Minibinder variants against a bacterial plasmid stabilization system protein

Target sequence: MELVWSSAFSRKLKRLLRQNPQMKTQIEQTLEQLAIDPFDPKLGTHKLKGDLADCWSCSINYSDRIVFQFVENPETAEEILLLTLGSHDEVY

Starting binder sequence: SIAEELYFNIRYPKFIADFKAIAAAFKELVGYTEEDLASFEKRLKYYQSPEFKAEFREYLRRRMQ

This is the structural model for those sequences.
């Protein structure tokens, strides 16, 4: 998959890493695995409901998630649009 | 198959670009230690290996179905 970084995602990542520098490796590895295969069982990827019904969530760890969308592009088959990340309570 | 090889030739370079872009973003945001740089180089070497390329082709093949 091709990853597309929204400005909101980049700002949240910067803030999260400043507050939690120990999460760097976990987040890096999660993004790398999303780029390989977003449905790898280790990611726990699932579709969200309600107001976020077009969005998907995957796990960085027990409490923290990345929220994204699949976007089709005529020039590139499929893209992953990175929307936000944070703890369960912060992203839902 | 020809279709599978064409898909790999499009997607694999994009994955490698994504991997490098992730690393560049983290280096800018929080910096890299020598340990971080060594980890990056080890992962890049793995992602460029025949073993990983075979795994990546299998991931792509499943998505084509």
């Amino acid at each position: 998959m091709e990853l597309v970084w929204s400005s909101a995602f980049s700002r949240k990542l910067k803030r999260l890493l400043r507050q939690n520098p120990q999460m760097k490796t976990q987040i890096e590895q999660t993004l790398e695995q999303l780029a390989i295969d977003p449905f790898d069982p280790k990611l726990g990827t699932h579709k969200l409901k309600g107001d976020l019904a077009d969005c998907w969530s995957c796990s960085i760890n027990y409490s923290d998630r990345i929220v994204f969308q699949f976007v089709e592009n005529p020039e590139t088959a499929e893209e992953i649009l990175l929307l936000t990340l944070g703890s369960h309570d912060e992203v839902y | 198959s020809i279709a599978e090889e064409l898909y790999f030739n499009i997607r694999y370079p994009k994955f490698i670009a994504d991997f490098k872009a992730i690393a560049a973003a983290f280096k800018e945001l929080v910096g890299y230690t020598e340990e971080d740089l060594a980890s990056f180089e080890k992962r890049l070497k793995y992602y460029q290996s025949p073993e990983f390329k075979a795994e990546f082709r299998e991931y792509l093949r499943r998505r084509m179905q």

The structures and binding effects described here are computed predictions, and none has been measured.

Step 1. What happens with tryptophan in place of Ile22 and tyrosine in place of Phe26, both in the binder's first helix? Result: Predicted binding is far weaker, so the starting design remains the parent sequence. Ile22 lies against target Leu3, Trp5, Leu31 and Glu32, while Phe26 nestles among target residues including Leu13, Leu17 and Ile27. The variant cannot be placed reliably. Added bulk or polarity may suit this largely hydrophobic surface poorly.

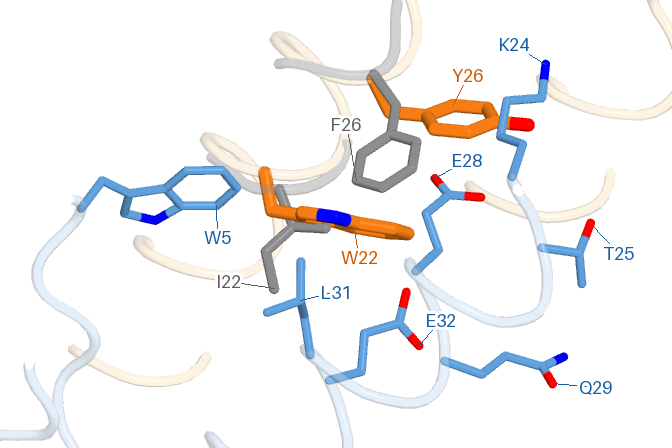
Trp22 and Tyr26 are overlaid on the parent's pose, with old side chains gray, new ones orange and target residues, including Trp5, Glu28 and Leu31, blue. Only one of the repeated predictions is pictured each time, with dashes for its possible hydrogen bonds; the text counts only contacts that most of the models share.

Step 2. How does the binder fare with tyrosine in place of Phe56 and serine in place of Tyr59, in helix 3? Result: Predicted affinity is higher, and this becomes the parent sequence. Tyr56 preserves the packing against target Ile36. Ser59 still meets target Asp37 but gives up tyrosine's contact with Ile36 and hydrogen bond to Asp40. A new salt bridge from binder Arg62 to target Asp37 may help, though neither mutation can be credited alone.

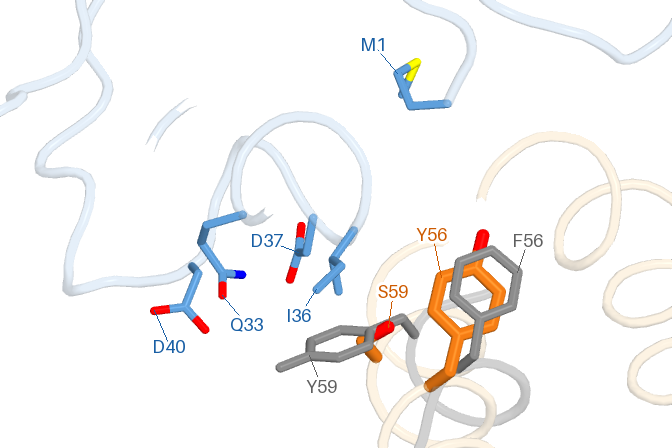
Tyr56 and Ser59 appear with target Ile36, Asp37 and Asp40.

Step 3. What follows from arginine in place of Phe19 and phenylalanine in place of Leu29, in helix 1? Result: The variant scores far below the parent sequence. Phe19 rests against target Glu32, and Leu29 against target Leu13 and Lys14. Arginine could in principle pair with that glutamate, but no trustworthy complex emerges to show what either new residue does.

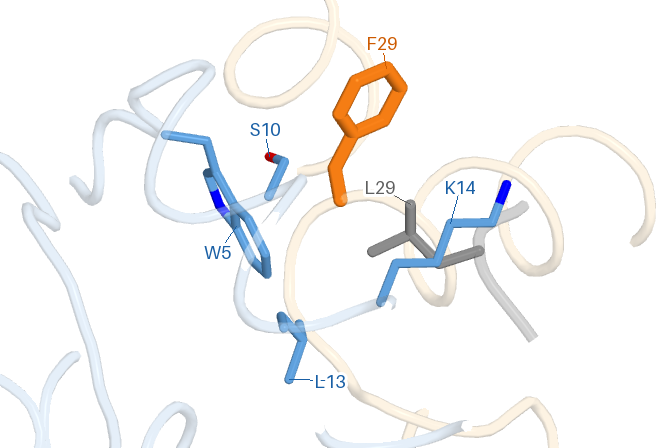
Phe29 is overlaid on the parent's pose near target Leu13 and Lys14.

Step 4. What does glutamine in place of Phe26 do? Result: This is expected to be a much weaker binder. Glutamine keeps contact with target Leu17 and Glu28 but loses Leu13, Lys24, Ile27 and Leu31. A flexible polar amide probably cannot fill the hydrophobic hollow that the ring occupies.

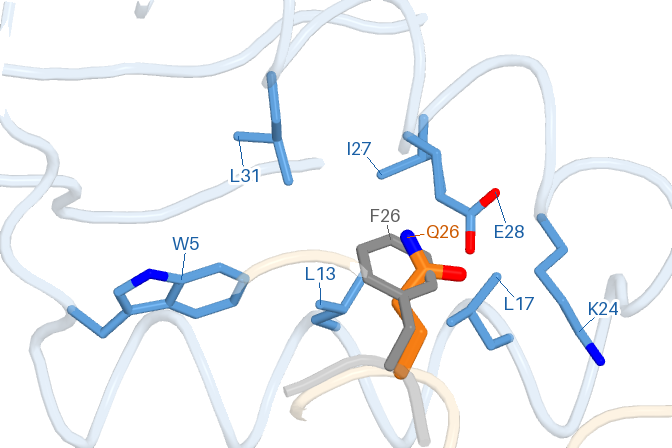
Gln26 is shown with target Leu13, Leu17, Ile27, Glu28 and Leu31.

Step 5. What is the effect of leucine in place of Lys14, in helix 1? Result: Predicted affinity is much lower. The lysine forms a salt bridge with target Glu2 in the starting design but only grazes it in the parent sequence. Leucine finds no lasting partner, and the binder sits differently. The lost charge may matter, but so faint a contact does not explain the size of the drop.

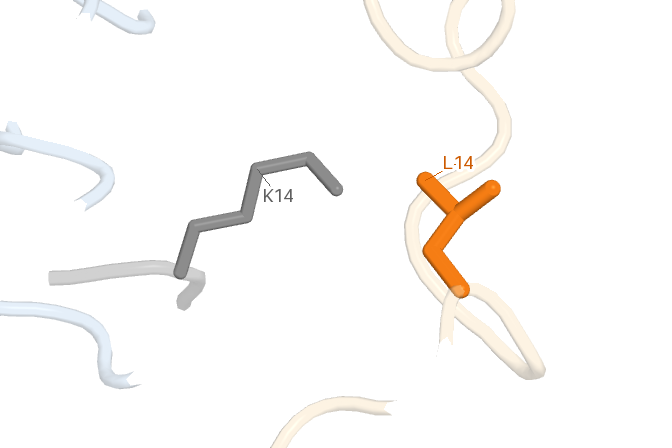
Leu14 is shown with the old binder overlaid on the new pose.

Step 6. What happens with phenylalanine in place of Arg11, in helix 1, and isoleucine in place of Phe52, in helix 3? Result: The pair scores far below the parent sequence. Arg11's hydrogen bond to the backbone of target Thr76 gives way to packing against Thr76 and Ala77. Ile52, like the ring it replaces, touches target Ile36. The lost hydrogen bond or the smaller residue at 52 could be responsible, despite new contacts from binder Glu55.

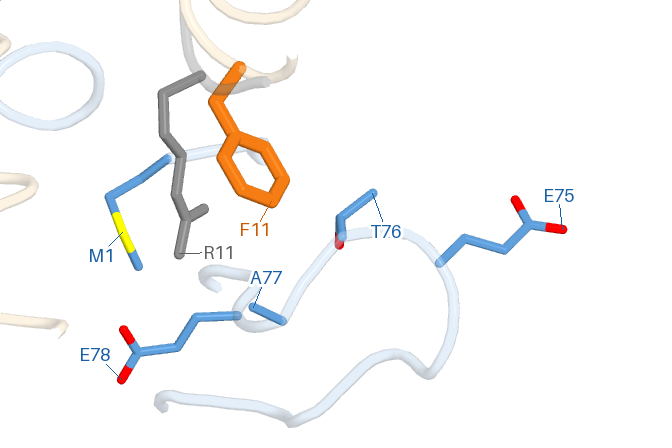
Phe11 appears beside target Thr76, Ala77 and Glu78.

Step 7. How does histidine in place of Phe26 compare? Result: Predicted binding is much weaker. The binder has no dependable placement, so histidine's contacts are unknown. Its smaller, polar ring seems a poor substitute for phenylalanine among target Leu13, Leu17, Ile27 and Leu31, suggesting that aromatic character alone is insufficient.

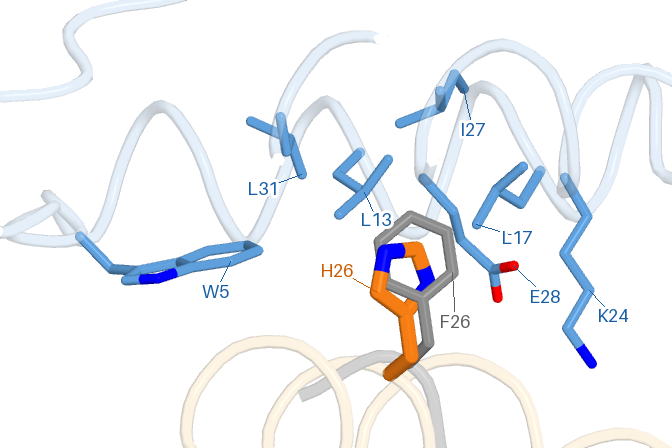
His26 is shown with target Leu13, Leu17, Ile27 and Leu31.

Step 8. What does tyrosine in place of Phe15, in helix 1, do? Result: Predicted affinity is lower. Phe15 lies against target Ala35 and Ile36, whereas Tyr15, in a repositioned binder, hydrogen bonds through its backbone to target Ser7. The added hydroxyl may be hard to accommodate on the original nonpolar patch.

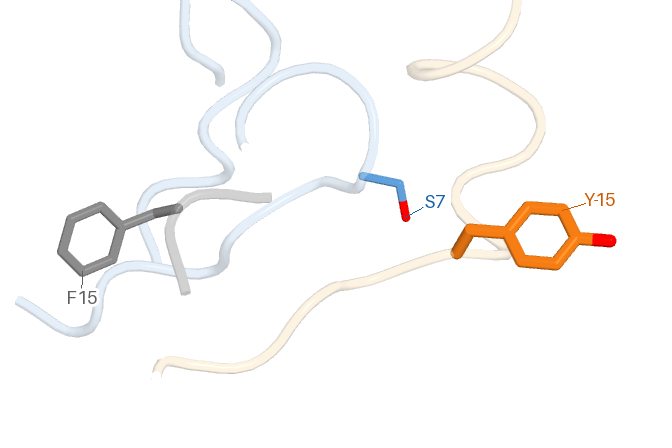
Tyr15 appears near target Ser7, with the old binder overlaid on the new pose.

Step 9. What follows from glutamate in place of Leu29? Result: Predicted binding is about the same, and the parent sequence stays. Glutamate loses leucine's contact with target Leu13, keeps the one with target Lys14 and forms a salt bridge with target Arg18. The charge pair plausibly offsets the lost hydrophobic packing.

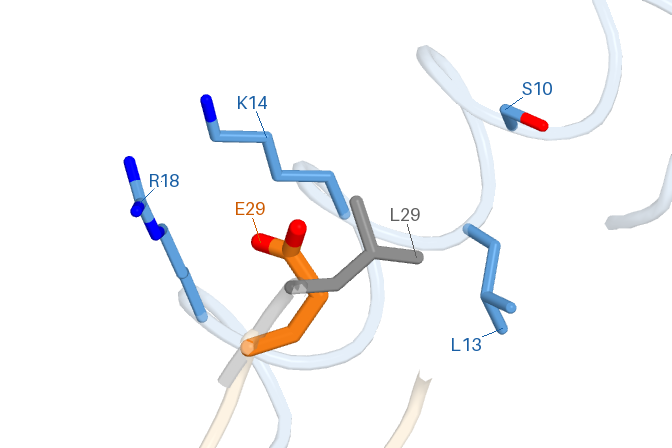
Glu29 is shown with target Leu13, Lys14 and Arg18.

Step 10. How does the binder fare with tryptophan in place of Phe15 and glutamate in place of Phe26? Result: It is expected to be a far weaker binder. Its position on the target is uncertain. In the parent's arrangement, glutamate would bury a charge among the target's leucines, and tryptophan might crowd target Ala35 and Ile36. Either could account for the loss.

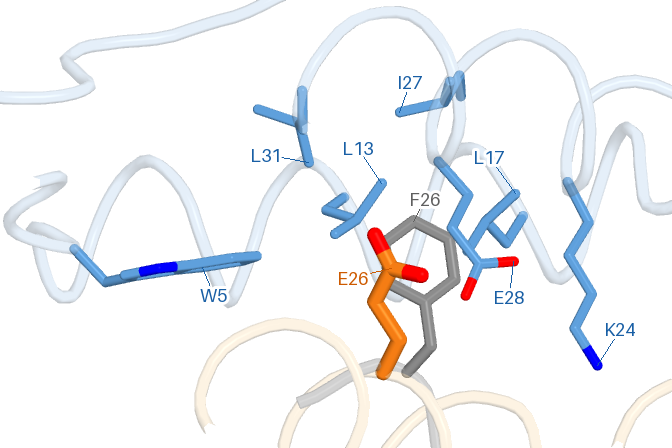
Glu26 is overlaid on the parent's pose among target Leu13, Leu17 and Leu31.

Step 11. What happens with glutamine in place of Leu29 and tyrosine in place of Ser59? Result: Predicted affinity is far lower. Gln29 retains target Lys14 but loses Leu13, while Tyr59 reaches target Ile36 as well as Asp37. Unlike glutamate, neutral glutamine cannot replace lost packing with a salt bridge. That may explain the decline, although the two mutations are not separated here.

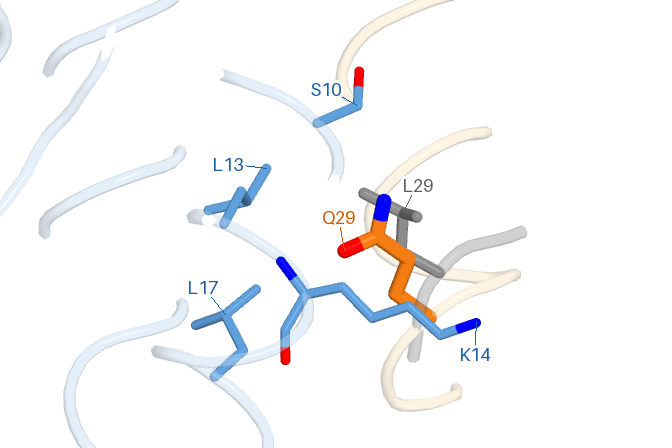
Gln29 appears with target Leu13, Lys14 and Leu17.

Step 12. What happens with leucine in place of Phe15 and tyrosine in place of Ser59? Result: The variant scores above the parent sequence and replaces it. Leu15 covers target Ala35 and Ile36 as phenylalanine does, and Tyr59, like serine, meets target Asp37. Binder Arg11 gains a salt bridge to target Glu78 and binder Phe19 reaches target Ile36, while binder Arg62 loses its bridge to Asp37. Leucine may let helix 1 settle more comfortably, but its share is not isolated.

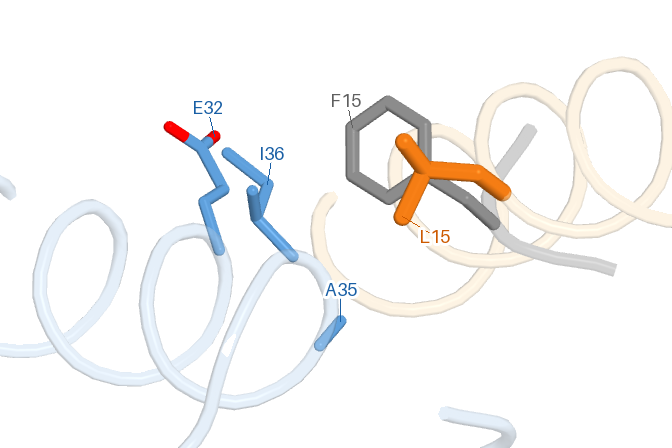
Leu15 is shown with target Glu32, Ala35 and Ile36.

Step 13. What is the effect of valine in place of Leu15 and leucine in place of Tyr59? Result: Predicted affinity is essentially unchanged, and neither mutation is kept. The shorter Val15 touches target Ile36 but no longer Ala35, and Leu59 stays against target Asp37. Binder Tyr47 loses its hydrogen bond to target Glu32, while binder Arg63 gains a salt bridge to target Asp37, so the changes may cancel.

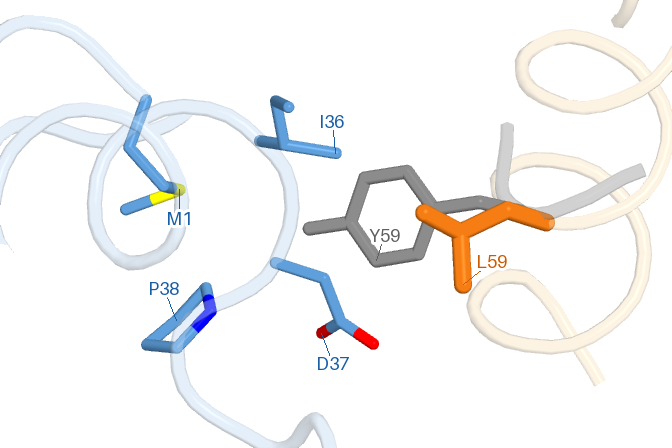
Leu59 appears beside target Ile36, Asp37 and Pro38.

Step 14. What follows from methionine in place of Val30, in helix 1, and isoleucine in place of Phe40, in helix 2? Result: The variant is expected to be a much weaker binder. Val30 sits against target Lys14 and Leu17, whereas Phe40 only brushes target Glu32. No reliable complex is obtained. Methionine might crowd the interface, or removing the ring might disturb the binder's own core.

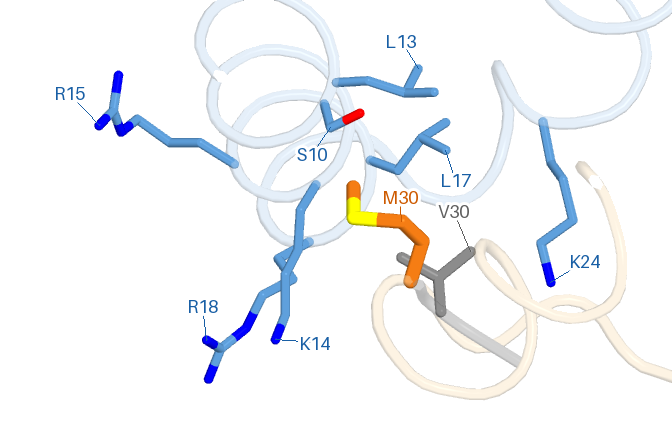
Met30 is overlaid on the parent's pose near target Lys14, Leu17 and Arg18.

Step 15. How do glutamate in place of Phe52 and arginine in place of Tyr56 compare? Result: Together they score far below the parent sequence. Both original rings press against target Ile36, but Glu52 makes no persistent contact and Arg56 hardly reaches it. Binder Arg11 also loses its salt bridge, and binder Tyr47 its hydrogen bond. Charged side chains probably make a poor cover for this hydrophobic spot.

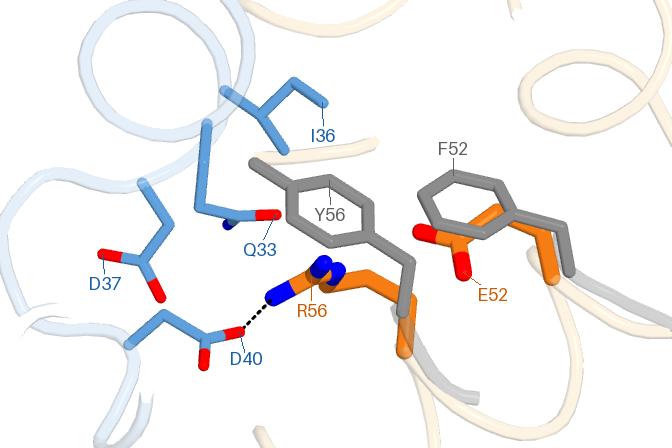
Glu52 and Arg56 appear with target Gln33, Ile36 and Asp37, with the old binder overlaid on the new pose.

Step 16. What does glutamine in place of Asp18, in helix 1, do? Result: Predicted binding is stronger, and the mutation joins the parent sequence. Both residues touch target Leu3 and hydrogen bond to its backbone, but glutamine also lies against target Glu2. Its extra reach, and the removal of a negative charge near that glutamate, are likely reasons for the gain.

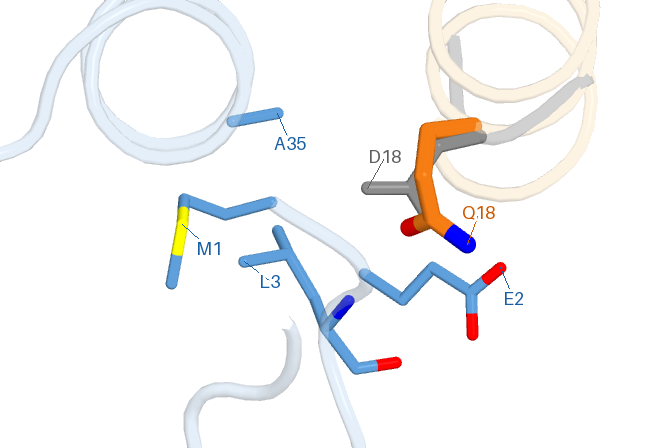
Gln18 is shown with target Glu2, Leu3 and Ala35.

Step 17. What is the effect of methionine in place of Arg63, in helix 3? Result: The variant scores about level with the parent sequence, which is retained. Arginine's hydrogen bond to the backbone of target Ala77 disappears, and methionine merely skims target Glu75. This bond near the binder's end apparently contributes little.

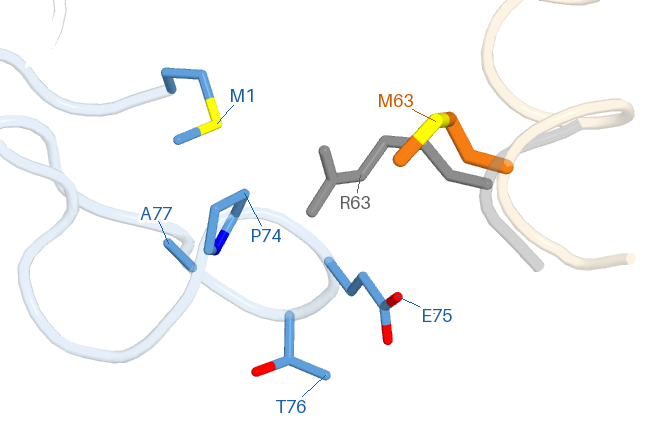
Met63 appears with target Glu75, Thr76 and Ala77.

Step 18. How does the binder fare with glycine in place of Val30? Result: Predicted affinity is about the same, and valine stays. Packing against target Lys14 and Leu17 dwindles to glancing contact with target Leu17 and Lys24. A side chain at this end of helix 1 therefore seems dispensable.

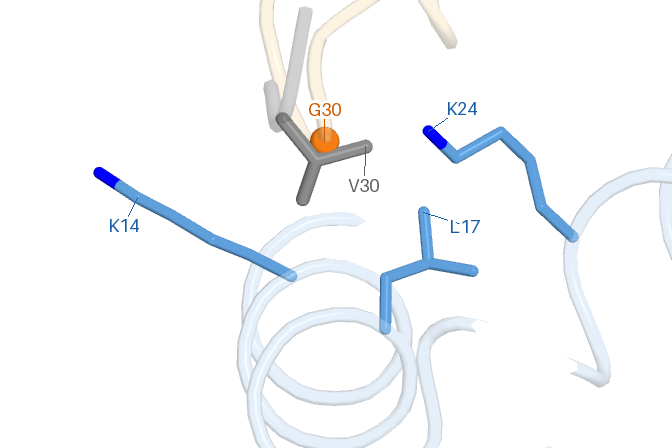
Gly30 is shown with target Lys14, Leu17 and Lys24.

The best design is the one from step 16, which has a confidently modelled interface and is expected to be a far stronger binder than the start. It carries leucine in place of Phe15, glutamine in place of Asp18 and tyrosine in place of Phe56, with position 59 back at tyrosine.

Final binder sequence: SIAEELYFNIRYPKLIAQFKAIAAAFKELVGYTEEDLASFEKRLKYYQSPEFKAEYREYLRRRMQ

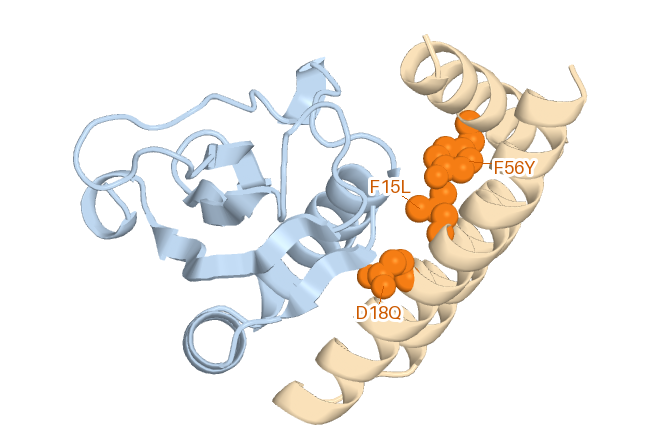
The whole final complex shows the target in pale blue and the binder in pale orange, with side chains that differ from the start as orange spheres.

Against this target, the predictions favor a hydrophobic face on helix 1, centered on Phe26 and supported by Ile22, that covers the target's Leu3, Trp5, Leu13, Leu17, Ile27 and Leu31. Around target Ala35 and Ile36, they favor a modest aliphatic residue at binder position 15 and aromatic rings at 52 and 56, although that evidence comes mostly from paired mutations.

Among the binder's polar residues, they favor glutamine at 18, beside target Glu2 and Leu3, and keeping Lys14 and probably Arg11. Binder Tyr32, Asp36, Arg43 and Tyr47 supply hydrogen bonds and salt bridges to the target's Lys24, Glu28 and Glu32, but are untested by mutation. There is more freedom at the edges: binder position 29 accepts leucine or glutamate, 30 accepts glycine, 63 accepts methionine, and 59 appears to tolerate several residues.

The predictions argue most clearly against polar replacements for Phe26, leucine at 14 and tyrosine at 15. With less certainty about the individual mutation responsible, they also discourage extra bulk at 15, 22 or 30, arginine at 19, glutamine or phenylalanine at 29, isoleucine at 40, and charges facing target Ile36.